Scientist: How does a binder grip a patch of strands and loops where charged, polar and nonpolar groups sit side by side? The target is a zinc finger Ogr/Delta-type domain-containing protein from Desulfovibrionaceae, possibly just one domain of it, and the binder is a 122-residue nanobody.

The target sequence: MRQVLVRCCKCGTKAAIESSKEVSDTLKQLYCCCRNPECGHTFVVNMEFSHTLSPSALDLPDALRQRIQEVTPAMQGQLFG

The starting nanobody: QVQLQESGGGLVQPGGSLRLSCAASGYSGRVLYQNWVRQAPGEGREWVSGIDWIEDDPYYADSVKGRFTIARDNVKNTLYLLMDSLKSDDTAVYYCARKEFDPYHYPFYDYWGQGTQVTVSS

Co-folded model of the target and the binder:
Amino acid sequence: MRQVLVRCCKCGTKAAIESSKEVSDTLKQLYCCCRNPECGHTFVVNMEFSHTLSPSALDLPDALRQRIQEVTPAMQGQLFG
Amino acid sequence: QVQLQESGGGLVQPGGSLRLSCAASGYSGRVLYQNWVRQAPGEGREWVSGIDWIEDDPYYADSVKGRFTIARDNVKNTLYLLMDSLKSDDTAVYYCARKEFDPYHYPFYDYWGQGTQVTVSS
Repeated sequence: MRQVLVRCCKCGTKAAIESSKEVSDTLKQLYCCCRNPECGHTFVVNMEFSHTLSPSALDLPDALRQRIQEVTPAMQGQLFG
Repeated sequence: QVQLQESGGGLVQPGGSLRLSCAASGYSGRVLYQNWVRQAPGEGREWVSGIDWIEDDPYYADSVKGRFTIARDNVKNTLYLLMDSLKSDDTAVYYCARKEFDPYHYPFYDYWGQGTQVTVSS
């Protein structure tokens, strides 16, 4: 399953996600309805990026370039040369 | 709009059985759940049983667990309540009620049927 499971904070029953709103690149809001007919709770859940654990591969060329540039130009010539 | 019509009520002896039906017609939005609610004379409404439209998970009030069964037939667009081991306390008008999938509207139920009478007496 690809859907995020949301549980109602009032009764613990699974909630249905009616819609979502992309507030920013890092924040999405989920508009939810509790599936328990006895509860009837409707609510909003924020889904938010927290932090990076390892850098994106898209950032890697700059990081590699920085490390190569920190070795002296003479050593670069001997290694690749 | 959706219209809900209950049927199957009647007079039955204690220990007897009945099957209530709730036929839905007309157009509805996305259904979240549909329920049975009952009202005894001189009392408020009491939620009895419900079923969600997403996974068909049934829910029951403690007073009817083990005696009542809720079931749904999507082909006939009908909700059923099988009532076994009926007691005098089950005497009430039974209503079918539906909640649509709209988090901004807060009534528990958007549509109600007219009700069907169930009377349990010897």

Colleague: It has to make up for the water it displaces from each group it covers. Every verdict on binding here, like every structure, comes from computation rather than measurement. Numbering runs sequentially along each chain, not by an antibody scheme, and each variant is built on the running best and compared with it.

Scientist: What is the binding consequence of leucine in place of Trp53, in the binder's CDR2?

Colleague: None, as predicted. Neither the starting design nor the variant with this smaller side chain settles into a reliable pose, so there are no contacts to compare. Trp53 stays.

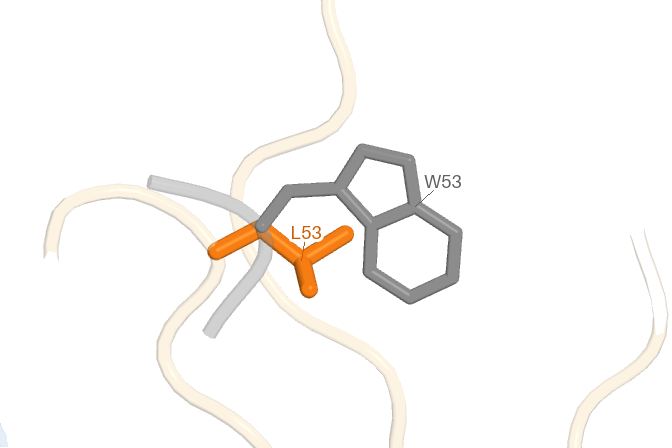
Leucine (orange) in place of Trp53 (gray), with the old binder laid onto the new pose; target residues, blue in close-ups, are too distant to be drawn here. In every panel, a dashed line is a polar contact in that particular model; a bond that most other predictions lack is treated as absent in the text.

Scientist: Does glutamate in place of neighbouring Asp52 improve binding?

Colleague: No, predicted binding is neither better nor worse. The longer side chain keeps the negative charge and only grazes target Arg35 and Pro37, so extra reach alone seems to offer little.

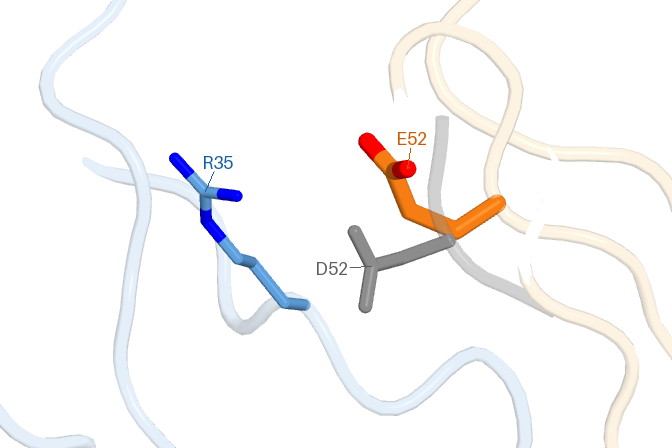
Glutamate in place of Asp52, with target Arg35.

Scientist: True or false: phenylalanine in place of Asp52 would favour binding.

Colleague: False; it is predicted to disfavour binding. A bulky ring may fit poorly here, but with no trustworthy pose before or after, contacts cannot explain the decline.

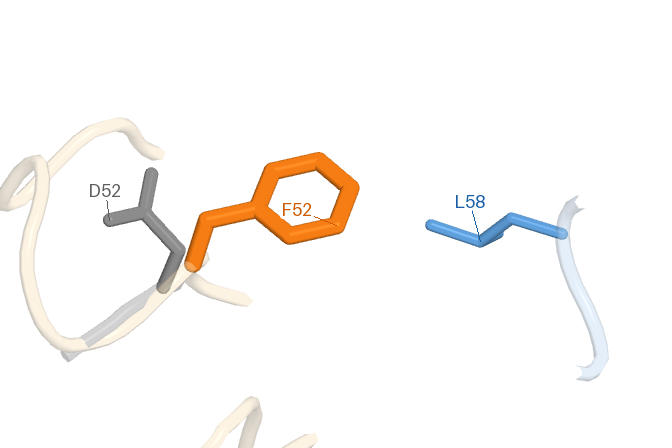
Phenylalanine in place of Asp52, with the old binder laid onto the new pose and target Leu58 drawn.

Scientist: Characterise the binding outcome of asparagine in place of Asp52.

Colleague: Improved binding is predicted, and this becomes the running best. Where the starting pose is uncertain, Asn52 now makes a hydrogen bond to the backbone of target Arg35. Asparagine is about the size of aspartate, but it is neutral and can donate hydrogen bonds, and either difference might help.

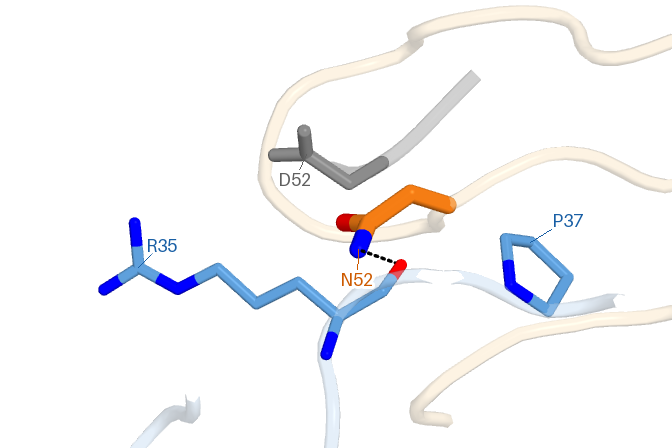
Asparagine in place of Asp52, with target Arg35 and Pro37.

Scientist: What is the effect of glutamate in place of Tyr33, in CDR1?

Colleague: Very unfavourable: predicted binding suffers badly. The tyrosine rests against target Cys33, Pro37 and Gly40, whereas the variant has no dependable pose. That largely nonpolar patch probably cannot repay the cost of stripping water from a carboxylate.

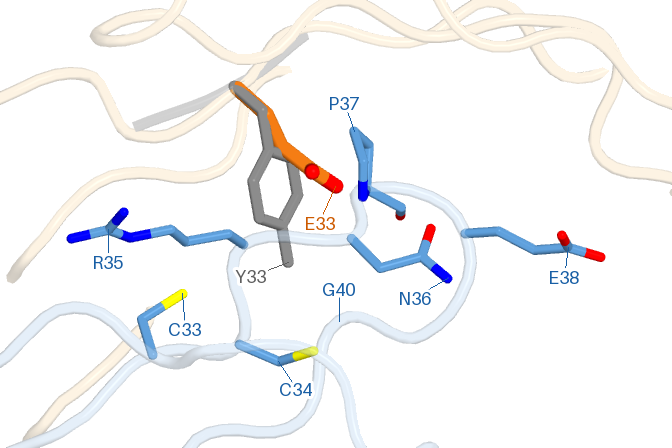
Glutamate in place of Tyr33, laid onto the earlier design's pose, with target residues including Cys33, Pro37 and Gly40.

Scientist: Would switching to isoleucine in place of Phe108, in CDR3, improve our hit?

Colleague: No, it is a predicted setback. Phe108 lies across target Glu18, Tyr31, Cys32, Cys33 and Thr42, and with isoleucine the pose becomes uncertain. Both side chains are hydrophobic, which suggests that the broad, flat ring matters for covering these strands.

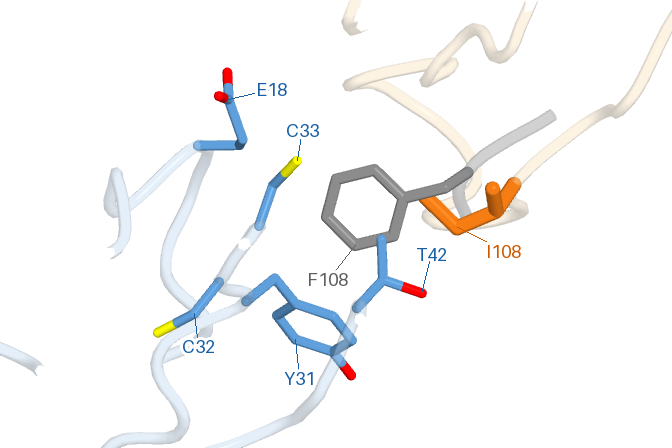
Isoleucine in place of Phe108, with target Glu18, Tyr31, Cys32, Cys33 and Thr42.

Scientist: Give me a verdict on the consequence of serine in place of Asn52.

Colleague: None, by prediction. Serine gives up the hydrogen bond to the target's Arg35 backbone and has no consistent contact, so that bond looks dispensable. Taken with aspartate, glutamate and phenylalanine, this suggests the position mainly needs something small and uncharged. Asn52 stays.

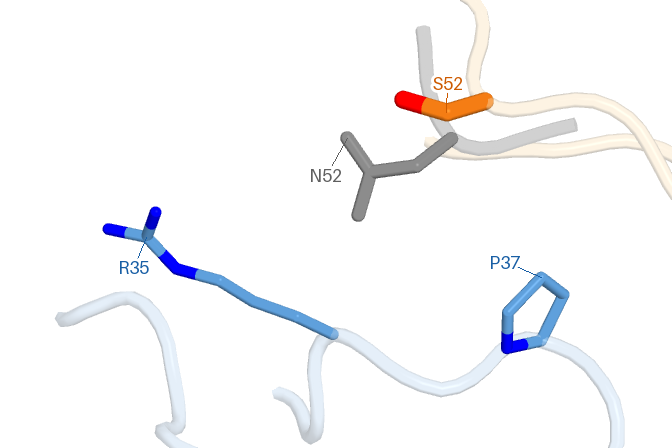
Serine in place of Asn52, with target Arg35 and Pro37.

Scientist: Is arginine in place of Tyr59, in CDR2, an improvement?

Colleague: No, modelled binding is about the same. Both side chains lean on target Pro37, and arginine's long hydrocarbon stem can plausibly stand in for the ring.

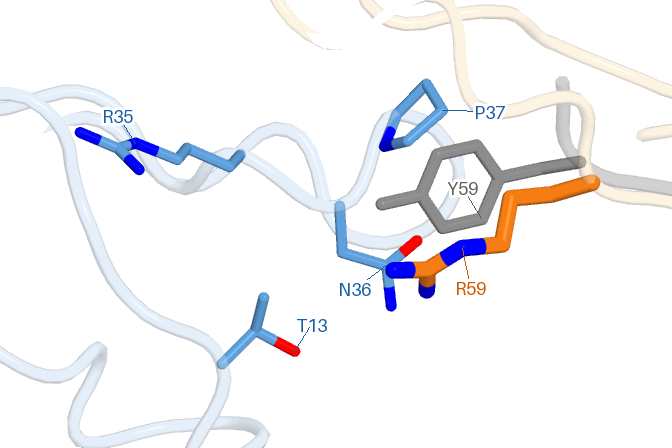
Arginine in place of Tyr59, with target Thr13, Arg35, Asn36 and Pro37.

Scientist: True or false: methionine in place of Asn35, in CDR1, would favour binding.

Colleague: False; binding is expected to be unaffected. Asn35 sits against target Pro37 and hydrogen-bonds to its backbone, while methionine only brushes it. The binder's framework Trp47 gains contact with that proline, which may offset the loss. Asn35 is retained.

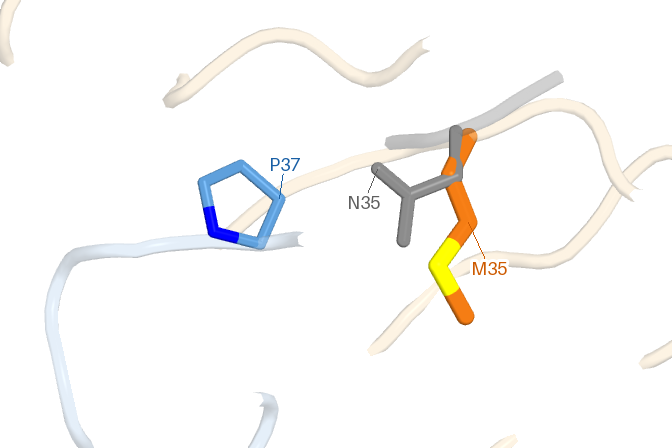
Methionine in place of Asn35, with target Pro37.

Scientist: What is the binding outcome of leucine in place of Tyr106, in CDR3?

Colleague: Essentially unchanged binding is predicted. The tyrosine has no lasting contact in this design, and leucine merely skims target Ser19 and Tyr31, so little appears to be lost or gained.

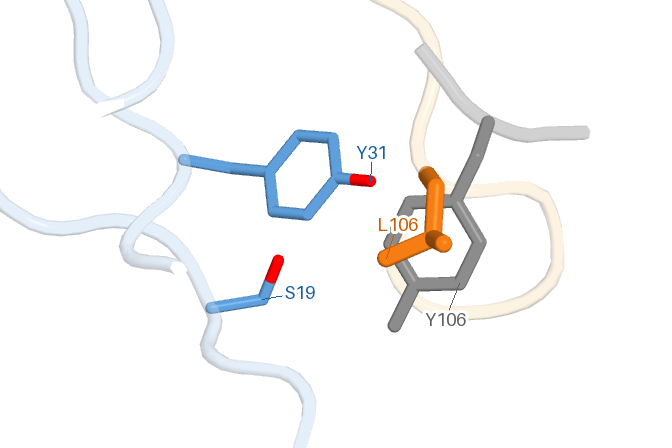
Leucine in place of Tyr106, with target Ser19 and Tyr31.

Scientist: Characterise the effect of phenylalanine in place of Tyr59.

Colleague: Neutral: computed binding is unaltered. The ring meets target Pro37 with or without its hydroxyl. Together with the arginine result, that points to a need for carbon surface against the proline, with some freedom in how it is supplied.

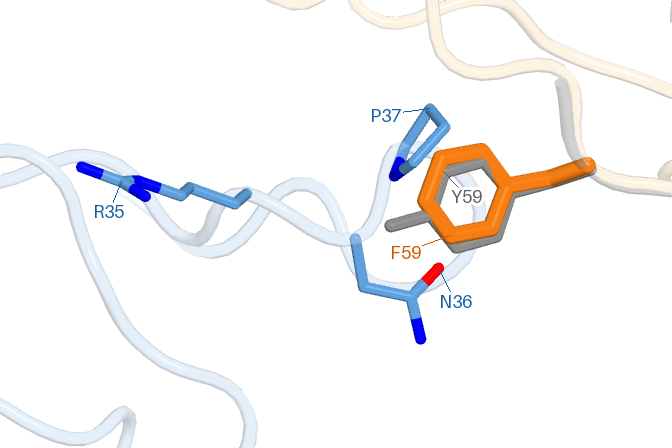
Phenylalanine in place of Tyr59, with target Arg35, Asn36 and Pro37.

Scientist: Would a variant with serine in place of Tyr33 serve us better than the running best?

Colleague: No, the prediction is a setback. The ring that covers target Cys33, Pro37 and Gly40 is gone, and no reliable pose remains. Serine is uncharged, so losing nonpolar bulk seems harmful even without adding a charge.

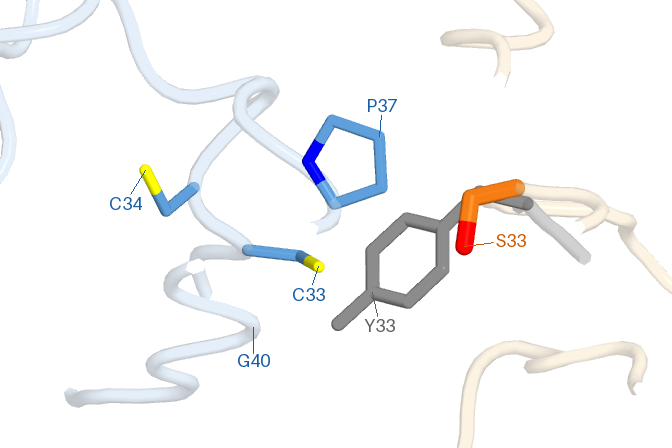
Serine in place of Tyr33, with target Cys33, Cys34, Pro37 and Gly40.

Scientist: What change in binding follows from isoleucine in place of Tyr106?

Colleague: None is predicted. Neither residue keeps a steady hold on the target. Elsewhere, binder Arg30 gains a hydrogen bond to the backbone of target Glu18, without an evident net benefit, and Tyr106 stays.

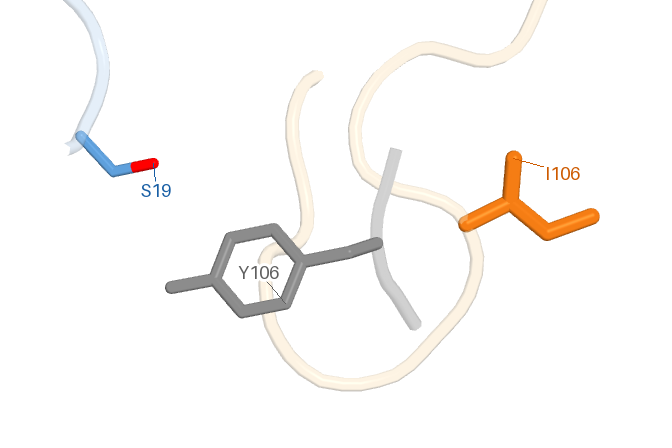
Isoleucine in place of Tyr106, with target Ser19.

Scientist: Does asparagine in place of Leu32, in CDR1, represent an improvement?

Colleague: No, it is predicted to bind no better and no worse. Leucine nestles against target Glu18 and Cys33; asparagine keeps the cysteine contact and hydrogen-bonds to the glutamate. Trading nonpolar contact for a polar bond appears to come out even, so Leu32 remains.

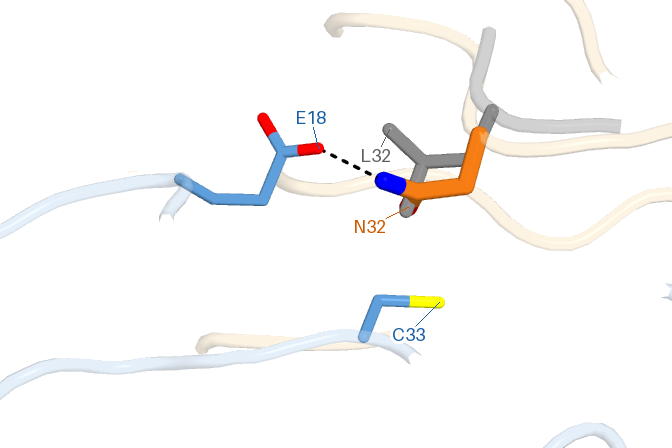
Asparagine in place of Leu32, with target Glu18 and Cys33.

Scientist: True or false: relative to the running best, glutamate in place of Gln34, in CDR1, would favour binding.

Colleague: True, according to the prediction, and Glu34 joins Asn52 in the running best. Neither glutamine nor glutamate touches the target consistently, so the contacts leave this unexplained. The new charge might act through the loop's shape or longer-range electrostatics, but that is conjecture.

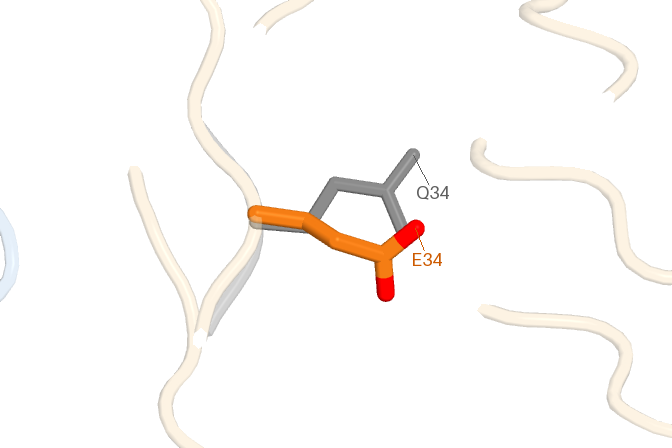
Glutamate in place of Gln34, with no target residue near enough to be drawn.

Scientist: With Glu34 now in the binder, characterise the outcome of serine in place of Tyr33.

Colleague: Impaired binding is predicted again. Here Tyr33 covers target Cys33, Pro37 and Gly40 and hydrogen-bonds to that glycine's backbone, while serine scarcely reaches the proline. Binder Asn35 also loses its bond to the target's Pro37 backbone. Binder Asn52 gains packing against target Arg35, and binder Lys99 gains packing and a backbone hydrogen bond at target Gly40, but these apparently cannot replace the ring.

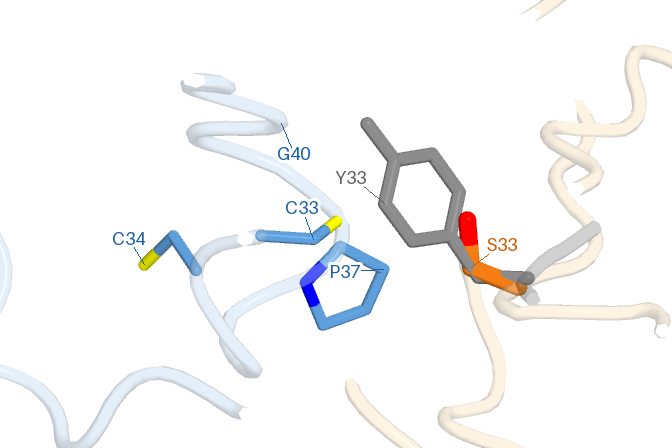
Serine in place of Tyr33, with target Cys33, Cys34, Pro37 and Gly40.

Scientist: How would you describe the effect of leucine in place of Tyr33?

Colleague: Favourable: predicted binding improves, and Leu33 is carried forward. Leucine keeps the contacts with target Cys33 and Pro37 but gives up those with Gly40, hydrogen bond included. Binder Lys99 now lies against that glycine, and binder Ile54 reaches target Ala16. Given the glutamate and serine results, I infer that this position needs hydrophobic bulk, and that leucine supplies it in a better-fitting shape than tyrosine.

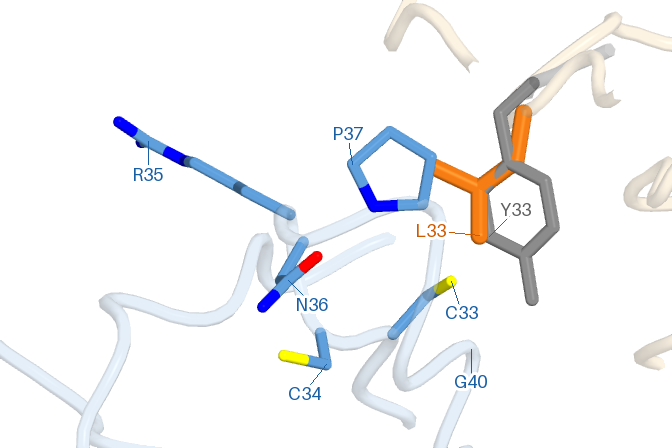
Leucine in place of Tyr33, with target residues including Cys33, Pro37 and Gly40.

Scientist: Would moving to threonine in place of Ile51, in CDR2, improve our hit?

Colleague: No, it is a lateral change in predicted binding. Either residue makes only glancing contact with target Pro37, probably too little for the added polarity to matter. Ile51 stays.

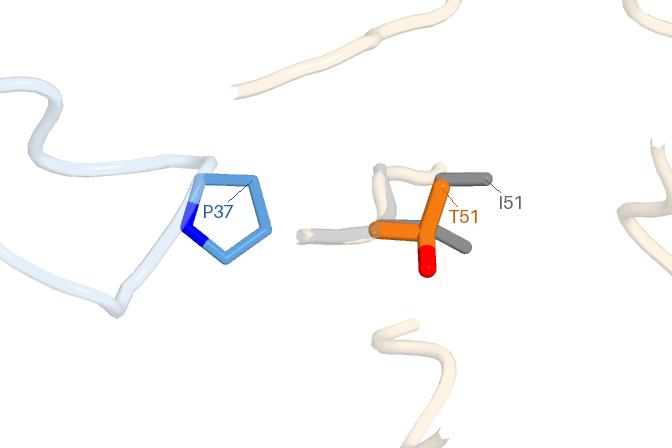
Threonine in place of Ile51, with target Pro37.

Scientist: What is the consequence of lysine in place of Pro107, in CDR3?

Colleague: Improvement, as modelled, and the substitution is kept. Proline rests on target Tyr31, whereas lysine has no stable contact of its own. Instead, binder Phe101 takes up target Tyr31, and binder Tyr106 settles against target Ser19 and Lys21. There are losses too: binder Ile54 leaves target Ala16, binder Phe108 leaves target Glu18, and binder Glu55 loses a salt bridge with target Arg35. Removing proline's backbone constraint may let the loop seat its rings better, though lysine's charge could also contribute.

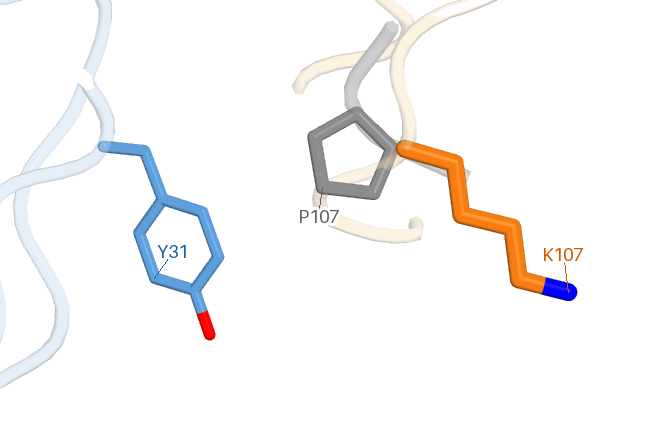
Lysine in place of Pro107, with target Tyr31.

Scientist: Which design is best overall?

Colleague: The one combining Leu33, Glu34, Asn52 and Lys107. It is predicted to bind far better than the start, and its interface is modelled with confidence.

Its sequence: QVQLQESGGGLVQPGGSLRLSCAASGYSGRVLLENWVRQAPGEGREWVSGINWIEDDPYYADSVKGRFTIARDNVKNTLYLLMDSLKSDDTAVYYCARKEFDPYHYKFYDYWGQGTQVTVSS

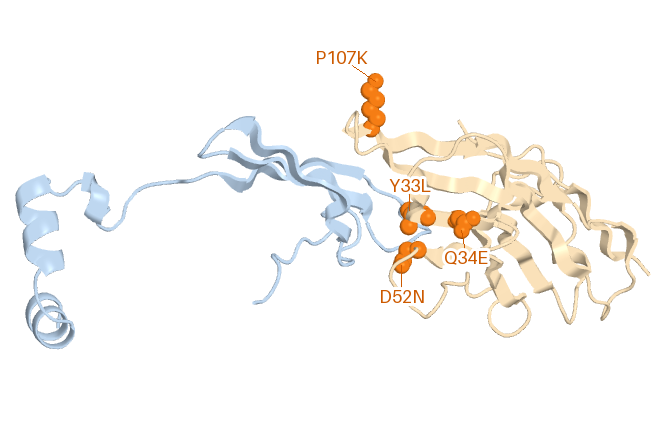
The whole final complex, with the target pale blue, the binder pale orange and the side chains that differ from the start as orange spheres.

Scientist: So what does this target want from a binder?

Colleague: Around the target's Pro37 loop, the predictions favour nonpolar contact edged with neutral polar groups. Binder Leu33 covers target Cys33 and Pro37, while binder Asn35 and Asn52 bond to the loop's backbone, though methionine and serine respectively do about as well. Binder Tyr59 also meets the proline, as phenylalanine or arginine can. Around them, the binder's Ile54 touches target Arg35, its Trp47 target Glu38, and its Lys99 target Gly40 and Thr42.

On the strands, they favour aromatic rings: binder Phe101, Tyr106 and Phe108 gather around target Tyr31, with lysine preferred to proline at binder position 107. Binder Leu32 lies against target Glu18 and Cys33, and binder Arg30 holds that glutamate by a salt bridge and a backbone hydrogen bond. Glutamate is favoured at binder position 34, for no reason visible in the contacts.

In the binder, the predictions argue against an acidic or very small side chain at position 33, an acidic or bulky aromatic one at 52, and trading the ring at 108 for isoleucine.